Researcher: The target is an Apea-like HEPN domain-containing protein from Herbaspirillum rubrisubalbicans: MLWTYFEAQVCGTKAGAPLLLNIAKDVATAEYFDPAALKKAMAHFRNRYLENGQPSYHFDHLNFREEKYAKKVLAILSSDGSDPVQELQAALLIVFRYRNNLFHGIKWAYQLSGQKTNFSRAIDLLKSVIPVAVRVRGRIE

The starting design is an 82-residue minibinder: QLSEEEKEARLLISMLLTQLMAIYAMNGDDLSEKDRKAVRELNQMAKSVFEEYKERGVDLSDFDKLMDGDEITFEQLIKFFQ

Modelled complex:
């Protein structure tokens, strides 16, 4: 399939995940970050991706390219949720896997009904994160 | 009251636009070639969804200005989502 490495675009490359994890740390520790969308997204992701404390079949279909990030996300989903940096790191790793689902879903639009809550939680999370990410990265426009 | 088809169109477009906006927000001016390719592909997908649902009769006229150019910019996205 010509587009198989489009799946590697969670943060562009393997190097992209370290950037994503660092941005998540800066955003989650910012006083002006409102965690409401994050809390709602992580509640949804825990319900969808864990089944009796184990990865659900939905988690397997996220298709993380690197086992270390899959393990990191699973460990955070299994935690008590008390570390907001870890919460945001896991949520963003999941949300950026949805980019691949968008590509396939739009081409074969029949799968949208199974993705509506995923996309709603992802949209709300990104809308809360993006303004804070801009501020913490210090961009002067 | 929005139809189910309009709700679907707006969900797909919003997801594509927020992914695009996230690339800009996280990378700033330093887009790699892979990020530039992702930007082009997200633009193409967003415009494709927009045109497809317009052809089905969904009113997406509030997106007209955003979709009219070659590339949706970060400034346009910030204004659109305000």
């Amino acid at each position: 399939m010509l587009w198989t490495y489009f799946e590697a675009q969670v943060c562009g490359t393997k190097a992209g995940a370290p950037l994503l994890l660092n941005i998540a740390k800066d955003v989650a520790t910012a006083e002006y970050f409102d965690p409401a969308a994050l809390k709602k997204a992580m509640a949804h992701f825990r319900n969808r991706y864990l089944e009796n404390g184990q990865p659900s079949y939905h988690f397997d279909h996220l298709n993380f390219r690197e086992e270390k990030y899959a393990k990191k996300v699973l460990a955070i989903l299994s935690s008590d949720g008390s570390d907001p940096v870890q919460e945001l790191q896991a949520a963003l790793l999941i949300v950026f896997r949805y980019r691949n689902n968008l590509f396939h879903g739009i081409k074969w639009a029949y799968q949208l009904s199974g993705q509506k809550t995923n996309f709603s939680r992802a949209i709300d999370l990104l809308k809360s994160v993006i303004p804070v990410a801009v501020r913490v990265r210090g961009r002067i426009e | 009251q929005l139809s189910e088809e309009e709700k679907e169109a707006r969900l797909l477009i919003s997801m594509l636009l927020t992914q695009l906006m996230a690339i800009y927000a996280m990378n700033g001016d330093d887009l790699s070639e892979k990020d530039r390719k992702a930007v082009r592909e997200l633009n193409q997908m967003a415009k494709s969804v927009f045109e497809e649902y317009k052809e089905r009769g969904v009113d997406l006229s509030d997106f007209d200005k955003l979709m009219d150019g070659d590339e949706i910019t970060f400034e346009q996205l910030i204004k659109f989502f305000q």

Where do they meet?

Modeller: The binder's first helix lies along a largely helical, nonpolar target surface that includes Phe96, Leu112, Phe119, Ile123, Leu126 and Ile130, alongside the charged Arg99, Lys116 and Lys127. Its second helix meets target Phe103. Residues numbered above 82 are the target's, and lower numbers are the binder's unless I say otherwise. All structures and outcomes here are computed and would need experiments to confirm them.

Researcher: Suppose the first round introduces S14E/K34S. Ser14 grazes Ile123, and Lys34 brushes target Gln9, Gly12 and Thr13. What happens to binding?

Modeller: Predicted binding increases, and both mutations are kept. Glu14 rests against Ile123 and forms a salt bridge with Lys127, while Ser34 meets target Cys11. The charge pair is a plausible cause, though neither mutation is isolated.

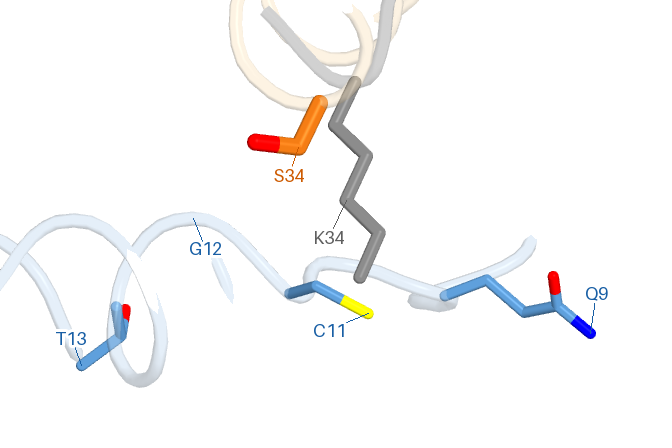
K34S beside target Gln9, Cys11, Gly12 and Thr13, with the old side chain gray, the new one orange and target residues blue. The close-ups each come from a single predicted structure, whose polar contacts are dashed; the text follows the consensus of the predictions, so the two can differ.

Researcher: Leu12 touches Leu112, and Phe74 touches Val134. True or false: L12Y/F74S weakens the best design so far.

Modeller: True, it is predicted to be far weaker. Tyr12 reaches Leu102, Leu112 and Phe119, but the binder shifts, Glu8 leaves Leu112, and Ser74 makes no lasting contact. Either added bulk or lost aromatic packing could be responsible.

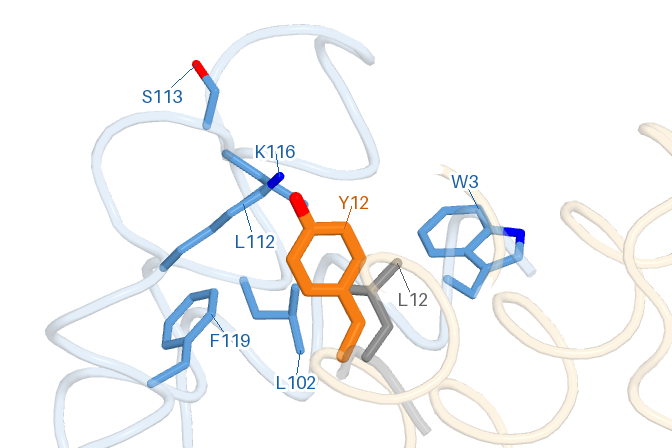
L12Y with target Leu102, Leu112 and Phe119.

Researcher: Glu8 lies against Leu112, and Ala38 just reaches Arg99. Is the binder improved by E8D/A38D?

Modeller: It appears so in the predictions, and both carry forward. Asp8 keeps Leu112 and pairs with Lys116, while Asp38 pairs with Arg99 and touches Phe103. Both acids probably complement the site's positive charges.

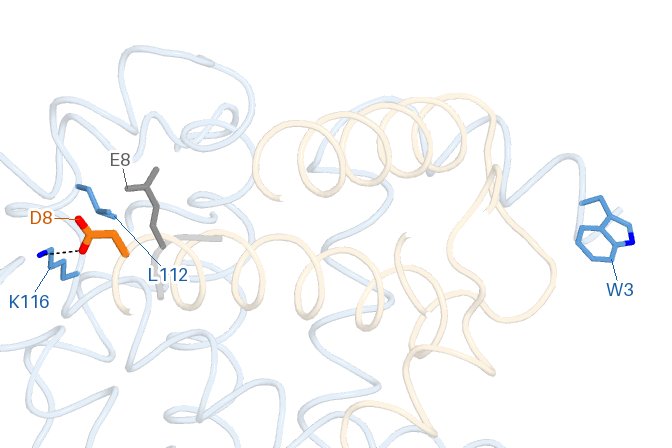
E8D with target Trp3, Leu112 and Lys116.

Researcher: Asp30, in a loop, has no stable target partner, and Glu41, in the second helix, touches Phe103. Would you expect D30A/E41D to help engagement?

Modeller: No, modelled engagement seems unaffected, so neither is kept. Ala30 remains unengaged, and the shorter Asp41 still reaches Phe103.

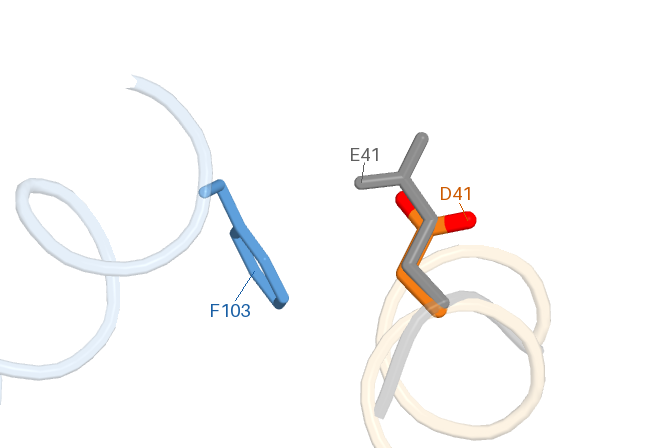
E41D with target Phe103.

Researcher: Thr18 sits against Leu126 and Lys127. What would you anticipate from T18L/D30N, which also changes that loop?

Modeller: Essentially no predicted change, and the pair is set aside. Asn30 finds no partner. Leu18 and Leu11 both gain Ile123, but Ala22 loses Leu126 and Ala25 loses Ile130, so packing may simply be traded along the helix.

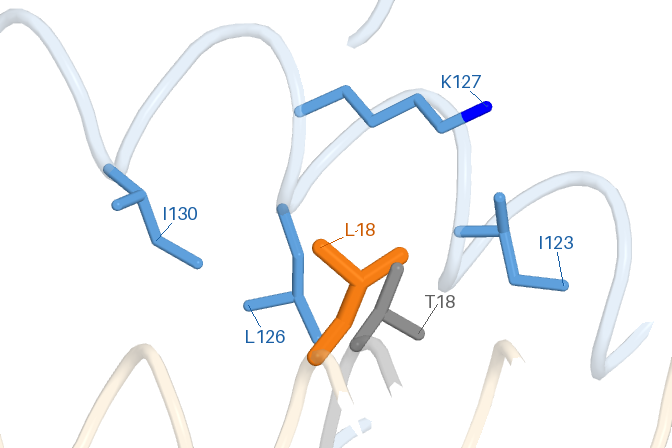
T18L with target Ile123, Leu126, Lys127 and Ile130.

Researcher: Suppose we introduce E4H/E41V, replacing one glutamate paired with Lys116 and another touching Phe103. What happens?

Modeller: Computed binding stays put, and neither mutation is retained. Val41 still meets Phe103, while His4 gives up the salt bridge. That bridge may be dispensable because Asp8 also pairs with Lys116.

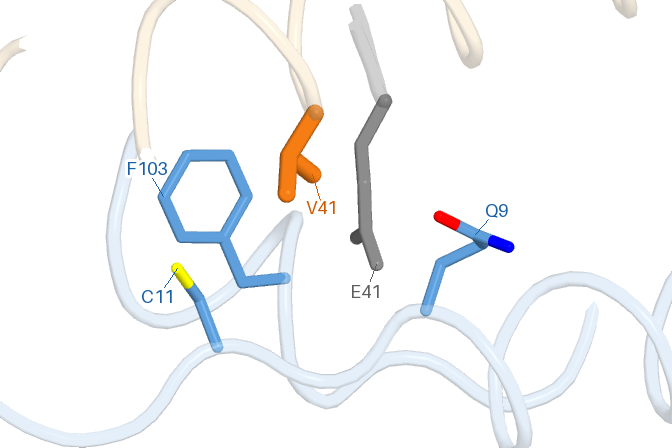
E41V with target Gln9, Cys11 and Phe103.

Researcher: Leu11 nestles among Leu112, Lys116, Phe119 and Ser120, Glu14 pairs with Lys127, and Ala22 faces Phe96, Leu126 and Ile130. True or false: L11N/E14L/A22Q weakens binding.

Modeller: True, predicted binding is far weaker, and the binder cannot be placed reliably. Two nonpolar residues become polar and a paired charge disappears. Each could hurt, but there are no dependable contacts to tell them apart.

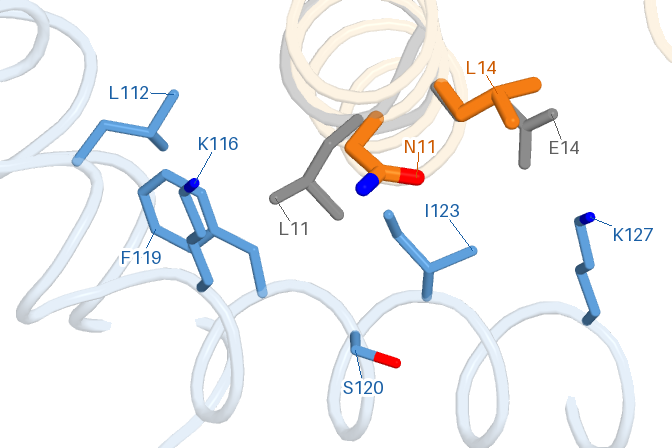
L11N and E14L laid onto the earlier design's pose, with target Leu112, Phe119, Ile123 and Lys127.

Researcher: Is the binder improved by A22G/I23F? It changes that same alanine and its neighbor Ile23, which touches Arg99.

Modeller: It appears not; modelled binding worsens sharply. Gly22 only skims Phe96 and Ile130. Phe23 stays against Arg99, but the Asp38 salt bridge is lost, although Tyr24 gains a backbone hydrogen bond with Arg139. Glycine probably removes packing and loosens the helix, and the larger ring may disturb Arg99.

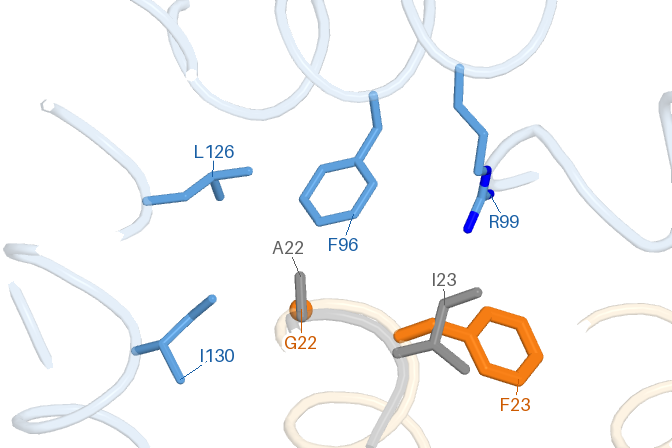
A22G and I23F with target Phe96, Arg99, Leu126 and Ile130.

Researcher: Would you expect E14R/M21I/E41A to help? Glu14 pairs with Lys127, Met21 touches Ile130, and Glu41 touches Phe103.

Modeller: No, it is expected to hinder engagement. Ile21 and Ala41 keep those partners, but Arg14 holds only Ile123. Glu52 gains a hydrogen bond to Tyr110, while Leu12, Leu16 and Thr18 lose contacts. Placing a positive charge beside Lys127 is a likely contributor.

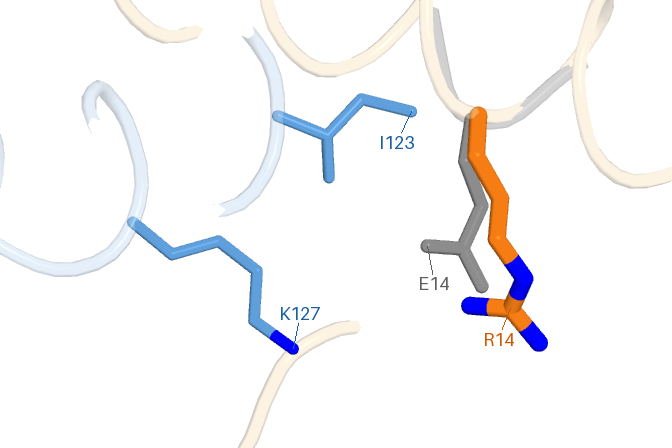
E14R with target Ile123 and Lys127.

Researcher: Glu4 pairs with Lys116, while Gln19 lies against Arg99 and hydrogen-bonds to the Val95 backbone. What would you anticipate from E4V/Q19L?

Modeller: A predicted decline. Val4 has no steady partner, and Leu19 meets Phe96, Arg99 and Leu126. The binder shifts, separating Met15 from Tyr98, Ala22 from Phe96 and Ile23 from Arg99. Since losing Glu4 was tolerated earlier, I suspect that leucine, with these neighbors, fails to compensate for the hydrogen bond.

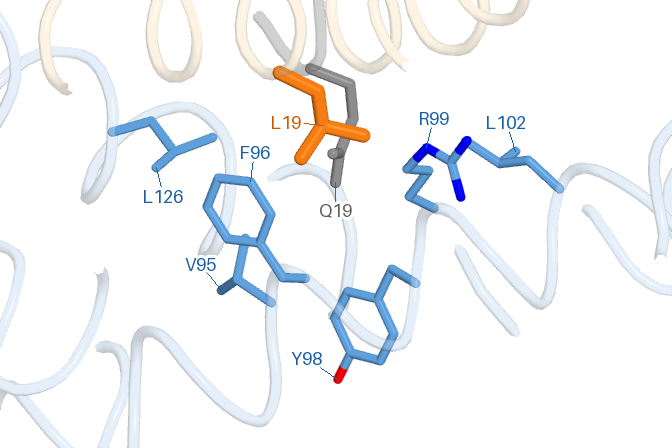
Q19L with target Val95, Phe96, Arg99 and Leu126.

Researcher: Suppose this round brings A25V/M45I. Ala25 touches Ile130, and Met45 spans Leu102 and Phe103. What happens to binding?

Modeller: It is predicted to decrease. Val25 meets Ala133 and Val134 and makes a backbone hydrogen bond with Arg139, but Phe74 loses Val134, and Thr18 and Ala22 also lose contacts. Ile45 keeps only Phe103. Both new side chains branch near the backbone, which may suit these helical positions poorly.

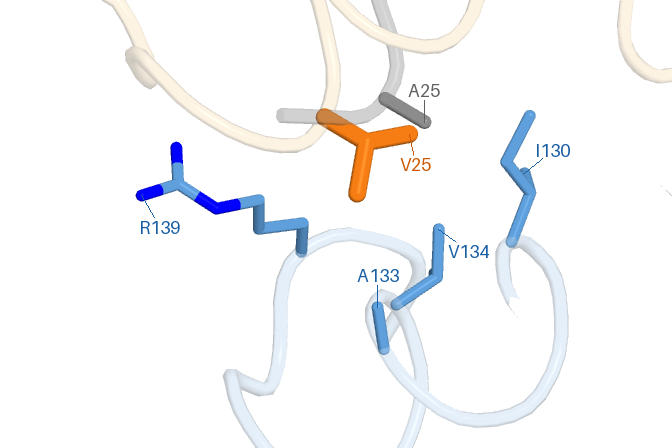
A25V with target Ile130, Ala133, Val134 and Arg139.

Researcher: Leu11 occupies the patch around Phe119, Leu42 touches Phe103, and Phe81 lies against Lys127. True or false: L11Q/L42V/F81R makes a weaker binder.

Modeller: True, far weaker by prediction. The binder docks differently, with Gln11 against target Leu19 and Leu20, Val42 against Ile123, and Arg81 unengaged. Losing nonpolar anchors probably undermines the earlier arrangement.

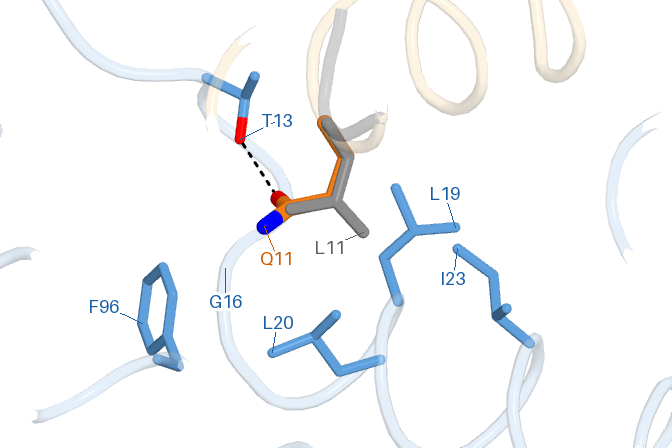
L11Q with target Leu19, Leu20 and Phe96, the old binder laid onto the new pose.

Researcher: Is the binder improved by S32Y/L42K/F81E? Ser32 is an unengaged loop residue, and the others touch Phe103 and Lys127 as before.

Modeller: It appears not; computed binding worsens greatly. Tyr32 reaches target Ala15, Glu81 pairs with Lys127, and contacts form with Trp108. However, Lys42 leaves Phe103 and Gln19 loses its hydrogen bond. The gains may not repay replacing leucine with a charge beside an aromatic ring.

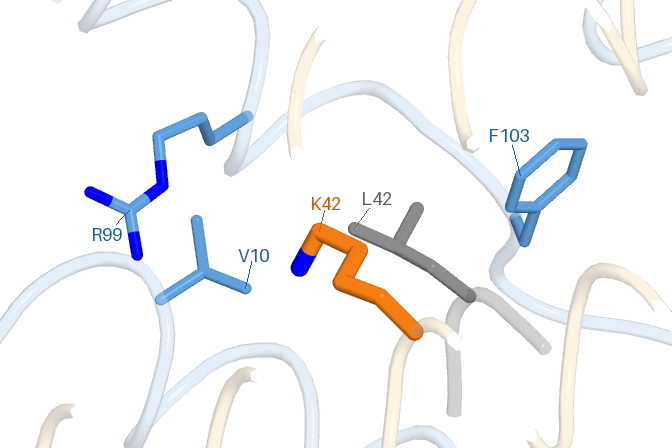
L42K with target Val10, Arg99 and Phe103.

Researcher: Would you expect Q19L/A22M/E41R to help? Gln19 bonds to Val95, Ala22 faces Phe96, Leu126 and Ile130, and Glu41 touches Phe103.

Modeller: Yes, it is predicted to help, and it becomes the best design so far. Leu19 meets Arg99 and Leu126, Met22 keeps alanine's partners and adds Val129, and Arg41 hydrogen-bonds to the Phe103 backbone. Met15, Leu16 and Ile23 give up some contacts. Q19L accompanied a decline earlier, so its effect may depend on its neighbors, or the other mutations may outweigh its cost.

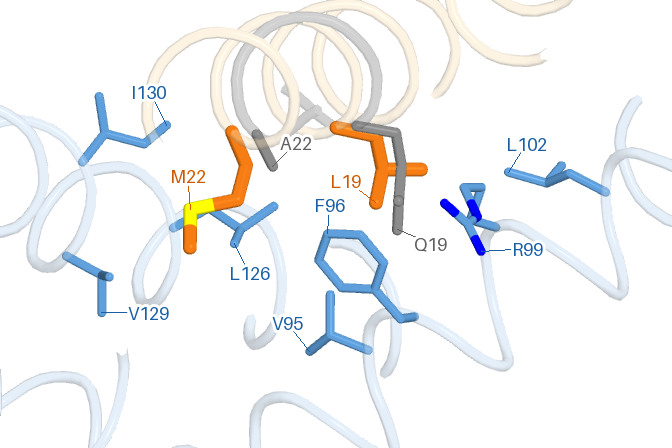
A22M and Q19L with target Phe96, Arg99, Leu126, Val129 and Ile130.

Researcher: What would you anticipate from E14Q/R41A/E52D? Glu14 pairs with Lys127, Arg41 bonds to Phe103, and Glu52 grazes Tyr110.

Modeller: A steep predicted decline. The binder adopts another pose, with Gln14 brushing target Phe6, Cys11 and Arg99, Ala41 unengaged, and Asp52 skimming Gly138. Removing the salt bridge and hydrogen bond together may cost the binder its orientation.

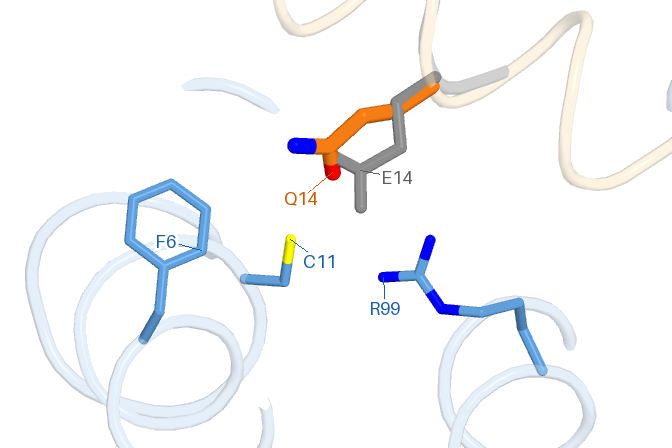
E14Q with target Phe6, Cys11 and Arg99, the old binder laid onto the new pose.

Researcher: Suppose we introduce Y24F/K37Q. Tyr24 hardly reaches Arg137, and Lys37 has no lasting target contact. What happens?

Modeller: Modelled binding stays put, so neither is kept. Phe24 still grazes Arg137 and Gln37 remains unengaged, suggesting that both are peripheral.

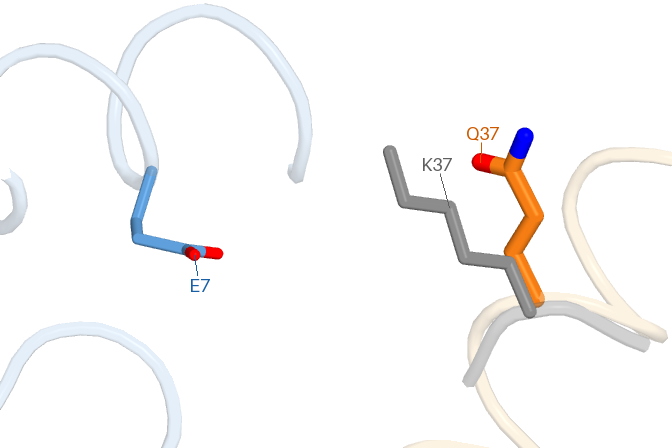
K37Q with target Glu7.

Researcher: Which design comes out best overall?

Modeller: The one carrying E8D/S14E/Q19L/A22M/K34S/A38D/E41R, which has a confidently modelled interface and is predicted to bind far better than the start: QLSEEEKDARLLIEMLLTLLMMIYAMNGDDLSESDRKDVRRLNQMAKSVFEEYKERGVDLSDFDKLMDGDEITFEQLIKFFQ

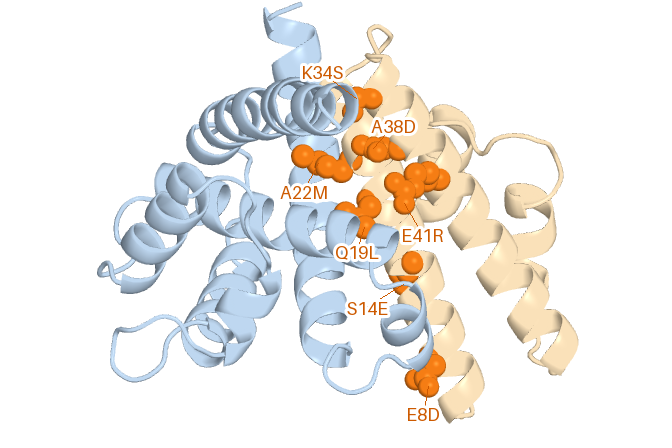
The final complex, with the target pale blue, the binder pale orange and side chains that differ from the start as orange spheres.

Researcher: What does this target want from a binder?

Modeller: The predictions favor a nonpolar first-helix face, with Leu11 and Met15 against Phe119, Leu12 against Leu112, and Leu19 and Met22 together around Leu126. Leu42 and Met45 cover Phe103, Arg41 bonds to its backbone, and Phe74 and Phe81 rest on Val134 and Lys127. Around this core they favor acids at binder positions 8, 14 and 38, facing Lys116, Lys127 and Arg99. Positions 4, 24, 30 and 37 look more forgiving.

They disfavor designs with polar residues at 11, lysine at 42, glycine or glutamine at 22, or the acid removed from 14. Because mutations always come in groups here, these preferences for individual positions remain inferences.